The target was a DUF192 domain-containing protein from a Pseudomonadota bacterium. Its site consisted mostly of loops, where arginines lay among tryptophan, leucine and other hydrophobic side chains.

Target sequence: MSVGALRLLTGILIAGYSGGAVSAQDALTVVRRDGVAIYYQIELVDDPGSRTRGLMWRESLPRRTGMYFDFGRPQRVRMWMRNTLIPLDMLFVSEPGVLVDIKRNTSPGSLRLVGPSQAVRYVLEINGGEASEFDFTIGDRFILSQRRDPVHAK

Starting minibinder, 68 residues: EEEFDFDVDDFDIDDFDEENVEDEEDKEILRELFALPKLTKKDFEKYASRFFGGEAVAVLAALYKKQN

In silico complex, binder last:
């Protein structure tokens, strides 16, 4: 075990014992206004390079998974579908964790910049259609549960 | 180099226009940007803080790269 460069522990993959692959991902709980909780496994991206790449070139995305963008502070966020091969729903989330806008079934490859006029801090990108399937609506709450760092943070 | 080191090598800024923008205030900002004779580093920082959160900053980066 290397002590000097501990940044992120990957998920534990237990081949042969559990019968499946498991990766460590952050969990995002969407609590609908009616109290129902929907769980997502997400990739959290919080640096400029990862945010710009986003889900570019991904040919598929499993159900109830997505990418959660953290822009660090509230700002006028605009997203596009450049180099994106699958349709996405984009959910724009305020700093307190409240859903304020949804862009549904965005067109793969589109350069159209979309986003609300109000400032947001987070965006969740998921498969196109899932926001409707799970009945996400304005006012739903988004609660991030990050994997805790191992022995050393940072 | 720039703190906004975005991969825009395959993005042709000439394919982008204001019809790719929903918000009318954002359209006006783009008109201001494209009317500048040259986008300076100070212009980049000014406009990046007003409009270009998220992936829209790639538009600024592509314009800056074309002019420099």

Nothing was measured at the bench; all structures and effects on binding were computed. Each design mutated the baseline, the best binder so far, and replaced it only if predicted to be better. Mutated residues belong to the binder, and the partners they touched belong to the target.

The first design was Asn20→Asp/Ala58→Glu/Val59→Ile. Asn20 had rested on target Leu111 and Arg112 and paired backbones with Leu113, while helical Ala58 and Val59 touched Trp80. This form was predicted to perform worse than the baseline. No reliable pose emerged to show which mutation was responsible.

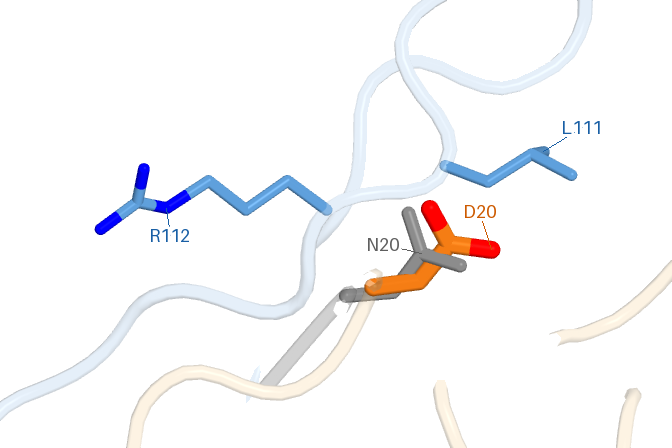
Asn20→Asp, with the old side chain gray, the new one orange, and target Leu111 and Arg112 blue. The close-ups each come from a single predicted structure, whose polar contacts are dashed; some don't hold up in repeat predictions, and the text doesn't count them.

Arg50→Phe/Glu55→Gly replaced an arginine that grazed target Arg76 and a loop glutamate that lay against Met79 and Trp80, near the like-charged Glu125. Interaction was predicted to be disfavoured. The binder could not be placed with confidence, leaving the cause open.

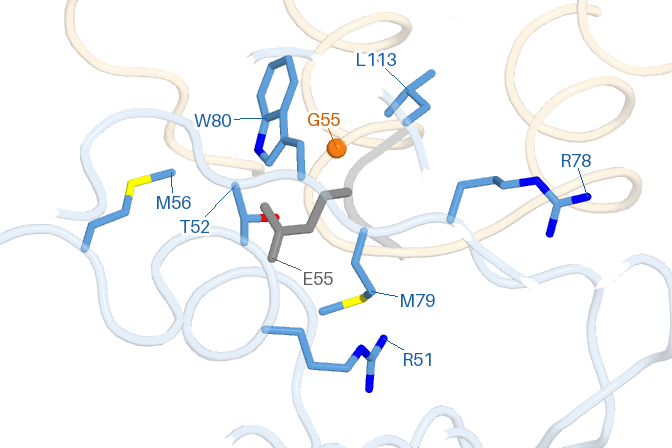
Glu55→Gly beside target Arg78, Met79 and Trp80.

Phe11→Ser/Asn20→Glu removed a loop aromatic from target Trp80, Arg82 and Leu111, and changed the asparagine beside Arg112. The pair was expected to render the binder less potent. The pose was uncertain, but serine plausibly could not cover the surface that the ring had.

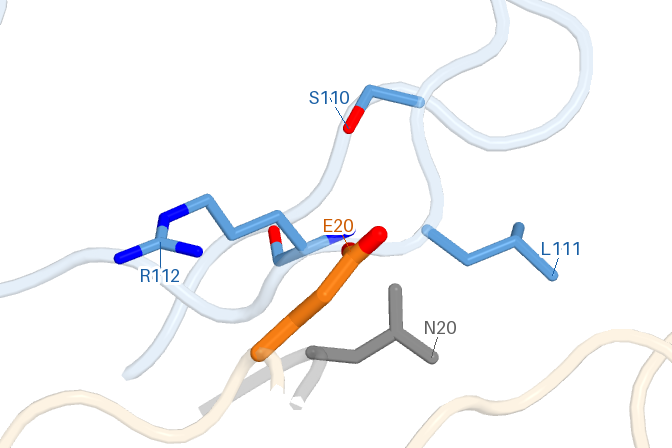
Asn20→Glu near target Leu111 and Arg112.

In Leu30→Phe/Phe52→Ser/Ala58→Glu, only Ala58 had held a steady contact, with target Trp80. The predicted effect on affinity was beneficial, and this became the baseline. Phe30 reached Leu113 from the first helix, Ser52 hydrogen-bonded to Arg73 and Gln75, and Glu58 kept Trp80 while hydrogen-bonding to target Thr52. Each found a chemically suitable partner, so any could have contributed.

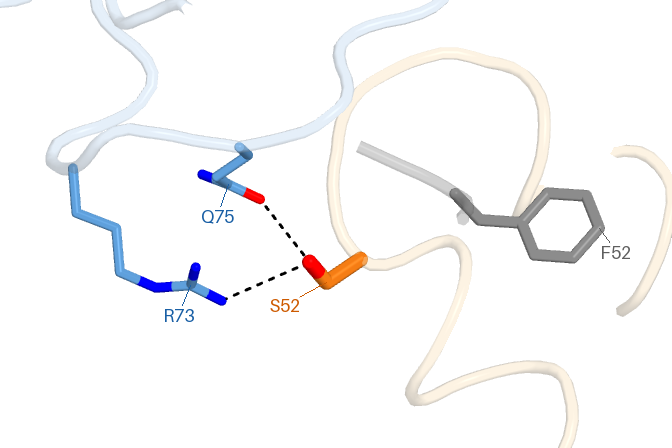
Phe52→Ser with target Arg73 and Gln75.

Next came Asn20→Tyr/Phe34→Leu/Glu55→Gly. Asn20 had touched target Leu111 and Leu113, Phe34 had no steady partner, and Glu55 lay along Arg78, Met79 and Trp80. The modelled interaction was undermined. Tyr20 added contact with Arg112 and binder Ser52 gained backbone bonds, but Gly55 only skimmed the target and binder Glu22 lost Val114 and Gly115. The losses may have outweighed the gains.

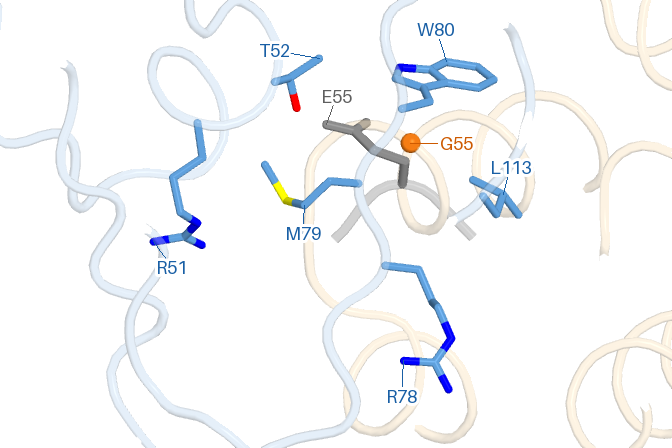
Glu55→Gly near target Arg78, Met79 and Trp80.

Phe11→Tyr/Asp23→Ala/Glu58→Lys altered the ring on target Trp80, a salt bridge to Arg76 and a hydrogen bond to target Thr52. Predicted binding was greatly weakened, and no dependable pose remained. Removing two acids and adding a lysine probably suited this positively charged site poorly.

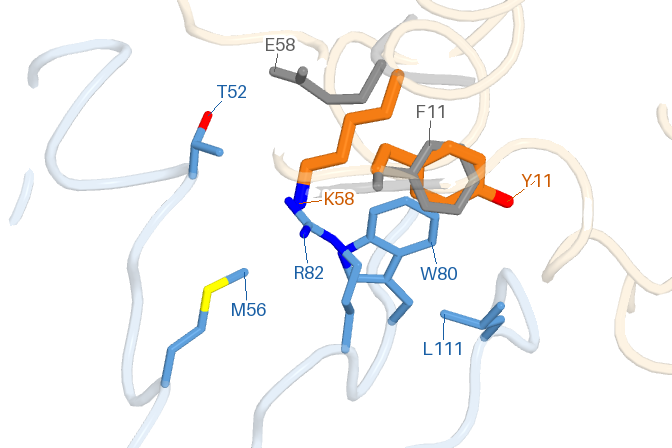
Phe11→Tyr/Glu58→Lys laid onto the earlier pose, with target Thr52, Trp80 and Arg82.

Asp9→Glu/Asn20→Asp changed a loop residue with no steady partner and the asparagine on target Leu111. This form was predicted to perform far better and became the baseline. Glu9 brushed Arg82, while Asp20 leaned on Arg112 and kept the backbone bond to Leu113. Placing acids near arginines may have helped, although the contacts changed little for so large a gain.

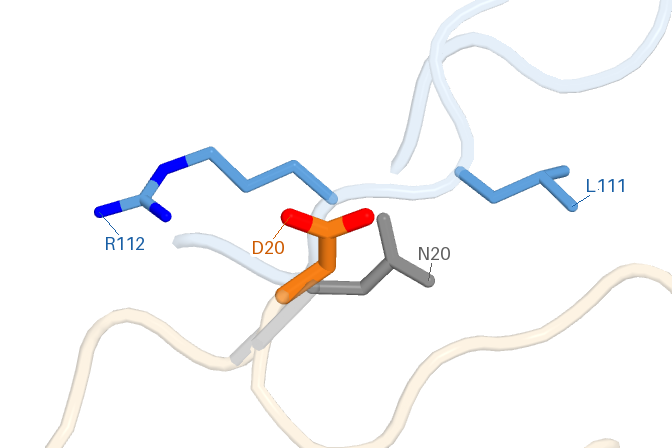
Asn20→Asp beside target Leu111 and Arg112.

Phe11→Asp/Gly54→Trp/Glu58→Val replaced two residues resting on target Trp80 and a loop glycine that grazed Phe71 and Arg78. Interaction was computed to be strongly disfavoured. Without a trustworthy pose, the lost aromatic contact and crowding at the glycine were only plausible explanations.

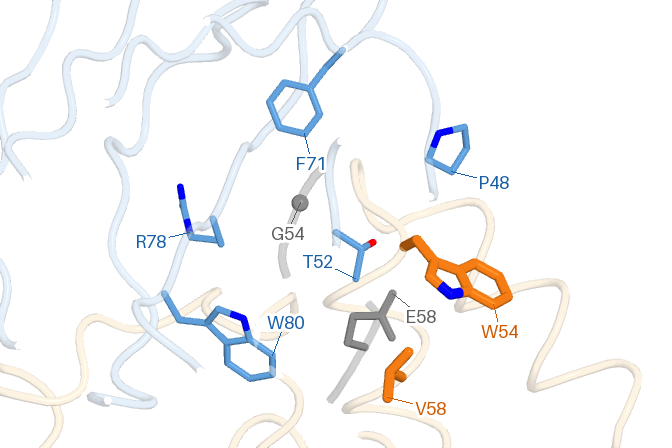
Gly54→Trp/Glu58→Val laid onto the earlier pose, with target Phe71, Arg78 and Trp80.

Ser52→Thr/Gly53→Ala added a methyl group each to a serine hydrogen-bonded to target Gln75 and a glycine paired with the Arg78 backbone. The binder was predicted to be far less potent. Thr52 kept its bond and Ala53 touched Phe71 and Gln75, but the Arg78 pairing disappeared. This loop apparently had little room for extra bulk.

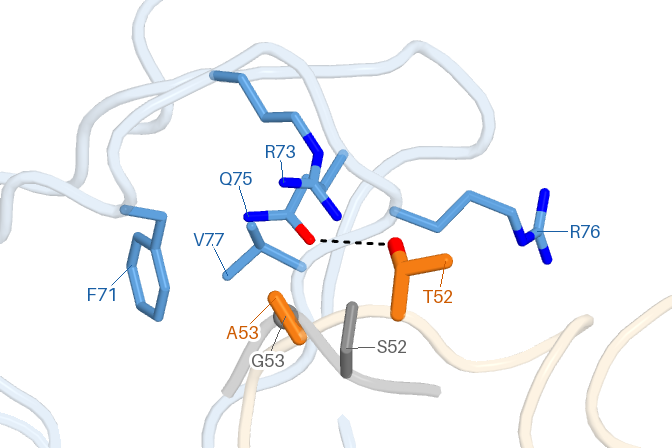
Ser52→Thr/Gly53→Ala among target Phe71, Gln75 and Arg76.

Phe4→Glu/Glu9→Asp removed a ring lying against target Arg53 and shortened the acid that brushed Arg82. The expected effect on affinity was severely detrimental. Neither new residue held a steady contact, so either loss could have mattered.

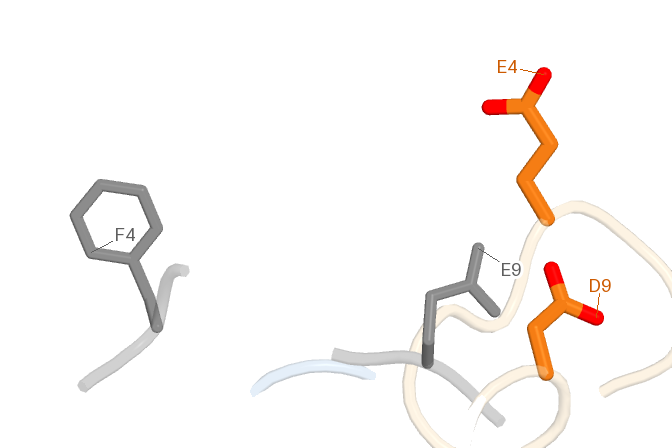
Phe4→Glu/Glu9→Asp, with the old binder laid onto the new pose.

Asp20→Asn/Arg50→Gln neutralised the acid on target Arg112 and an arginine close to the like-charged Arg76. The computed interaction was badly undermined. Asn20 returned to Leu111, keeping its backbone bond, and Gln50 hardly reached Arg76. Any relief from repulsion was seemingly outweighed by lost packing or lost negative charge.

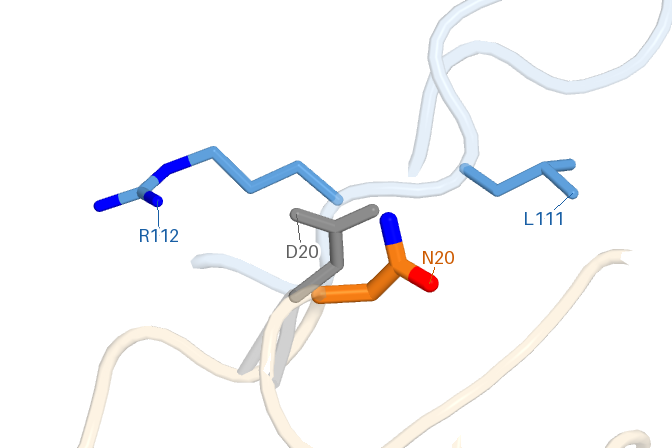
Asp20→Asn with target Leu111 and Arg112.

In Asp15→Glu/Phe51→Tyr/Glu55→Gly, Asp15 had grazed target Leu111, Phe51 had no steady partner, and Glu55 had hydrogen-bonded to Arg78 and Trp80. The predicted interaction was strengthened, giving a new baseline with a shifted pose. Tyr51 lay against Arg76 and Arg78, whereas Glu15 and Gly55 made only glancing contact. Binder Ser52 now paired backbones with both arginines, and binder Gly53 gave up its bond to Arg78. Since Glu55→Gly had also appeared in two rejected designs, its value probably depended on context, perhaps on Tyr51.

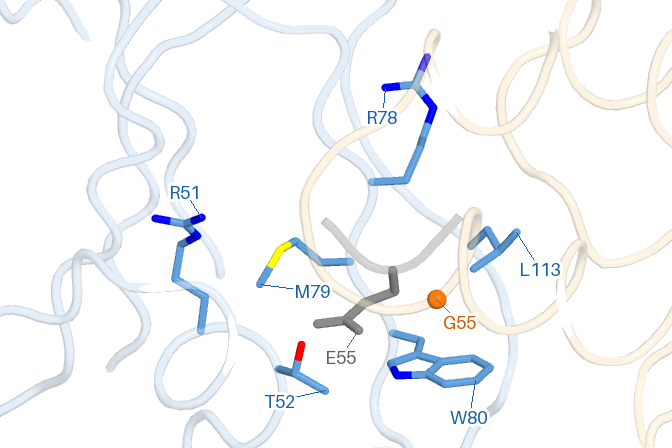
Glu55→Gly with target Arg78, Trp80 and Leu113.

Asp20→Ile/Ser52→Asn changed two residues that paired backbones with the target, the first at Leu113 and the second at Arg76 and Arg78. This form performed far worse in the prediction. Ile20 contacted Leu111 and Arg112, and Asn52 still bonded to Gln75, but those pairings were gone. The old side chains had likely helped to position the main chain.

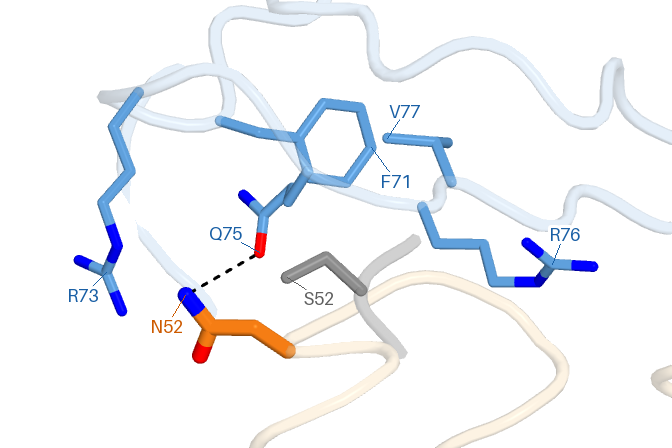
Ser52→Asn near target Phe71, Gln75 and Arg76.

Phe6→Leu/Gly54→Ser/Glu58→Ala altered a ring on target Arg82, a glycine bonded to the backbones of Arg78 and Trp80, and a glutamate touching Trp80. Interaction was expected to be heavily disfavoured. Ala58 stayed on Trp80, but Leu6 lost contact. Ser54 touched target Thr52 and hydrogen-bonded to Trp80, probably a poor exchange for the backbone pairing.

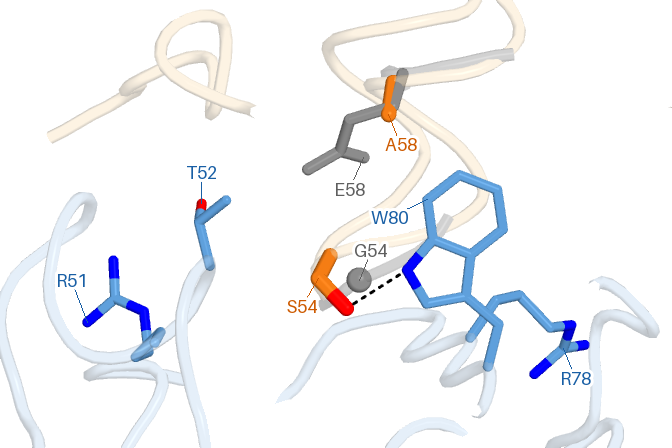
Gly54→Ser/Glu58→Ala with target Thr52, Arg78 and Trp80.

In Asp5→Asn/Val21→Leu/Glu22→Ala, the first two residues had only grazed target Gly49 and Leu113, respectively. Glu22 had formed a salt bridge with Lys103 and contacts from Arg112 to Gly115. The mutations were predicted to leave the binder much less potent. Leu21 settled on Leu113, but binder Phe30 left it, Asn5 had no partner and Ala22 scarcely touched the target. Losing the glutamate's network was the likeliest cause.

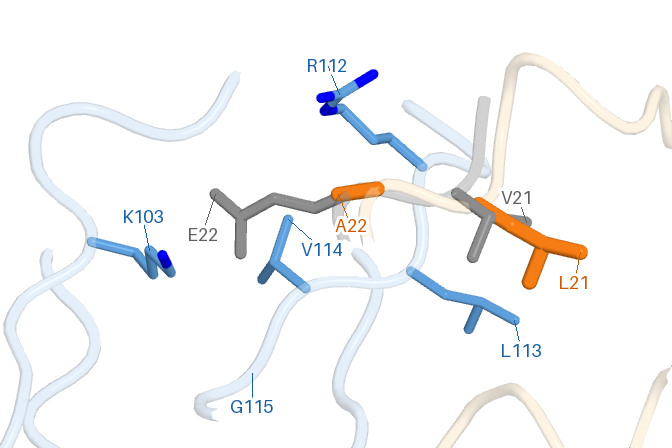
Val21→Leu/Glu22→Ala beside target Lys103, Arg112, Leu113 and Gly115.

Phe11→Tyr/Glu19→Trp/Asp20→Glu changed the ring on target Trp80, Arg82 and Leu111, an acid that grazed Arg112 and another that rested on it. The modelled interaction was sharply weakened. Glu20 gained a salt bridge to Arg112, which Trp19 merely brushed, but Tyr11 lost Leu111, binder Phe16 lost Leu113 and binder Gly54 lost its bond to Arg78. The new ion pair apparently could not compensate.

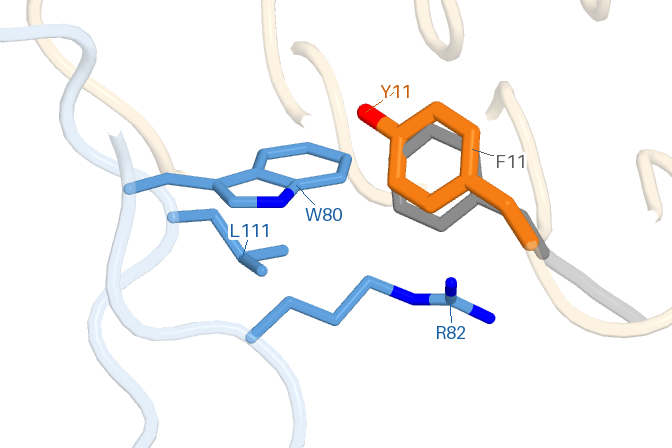
Phe11→Tyr among target Trp80, Arg82 and Leu111.

The best design overall carried Asp9→Glu/Asp15→Glu/Asn20→Asp/Leu30→Phe/Phe51→Tyr/Phe52→Ser/Glu55→Gly/Ala58→Glu. It was predicted to bind far better than the start, with a confidently modelled interface.

Final sequence: EEEFDFDVEDFDIDEFDEEDVEDEEDKEIFRELFALPKLTKKDFEKYASRYSGGGAVEVLAALYKKQN

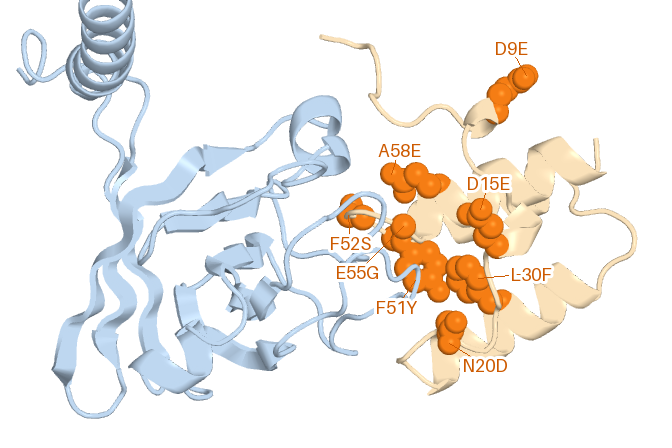
The final complex, with the target pale blue, the binder pale orange and side chains that differ from the start as orange spheres.

The predictions favoured a binder that met this target's positive charges with acids: Asp20 by Arg112, Glu22 at Lys103, Asp23 at Arg76, and Asp26 at Arg76 and Arg78. They also favoured aromatic cover from the binder, with Phe11 on Trp80, Arg82 and Leu111, Phe16 and Phe30 on Leu113, Phe6 on Arg82, and Tyr51 on Arg76 and Arg78. Binder Glu58 and Val59 added packing against Trp80. Small residues suited binder positions 52 to 54, where the loop paired with the target backbone between Arg76 and Trp80.

Changes to avoid in the binder, by these predictions, included enlarging that loop, replacing Phe4, Phe6 or Phe11, removing interface acids, and trading backbone pairing for side-chain contacts. Because every design combined mutations, these preferences remained inferences about individual positions.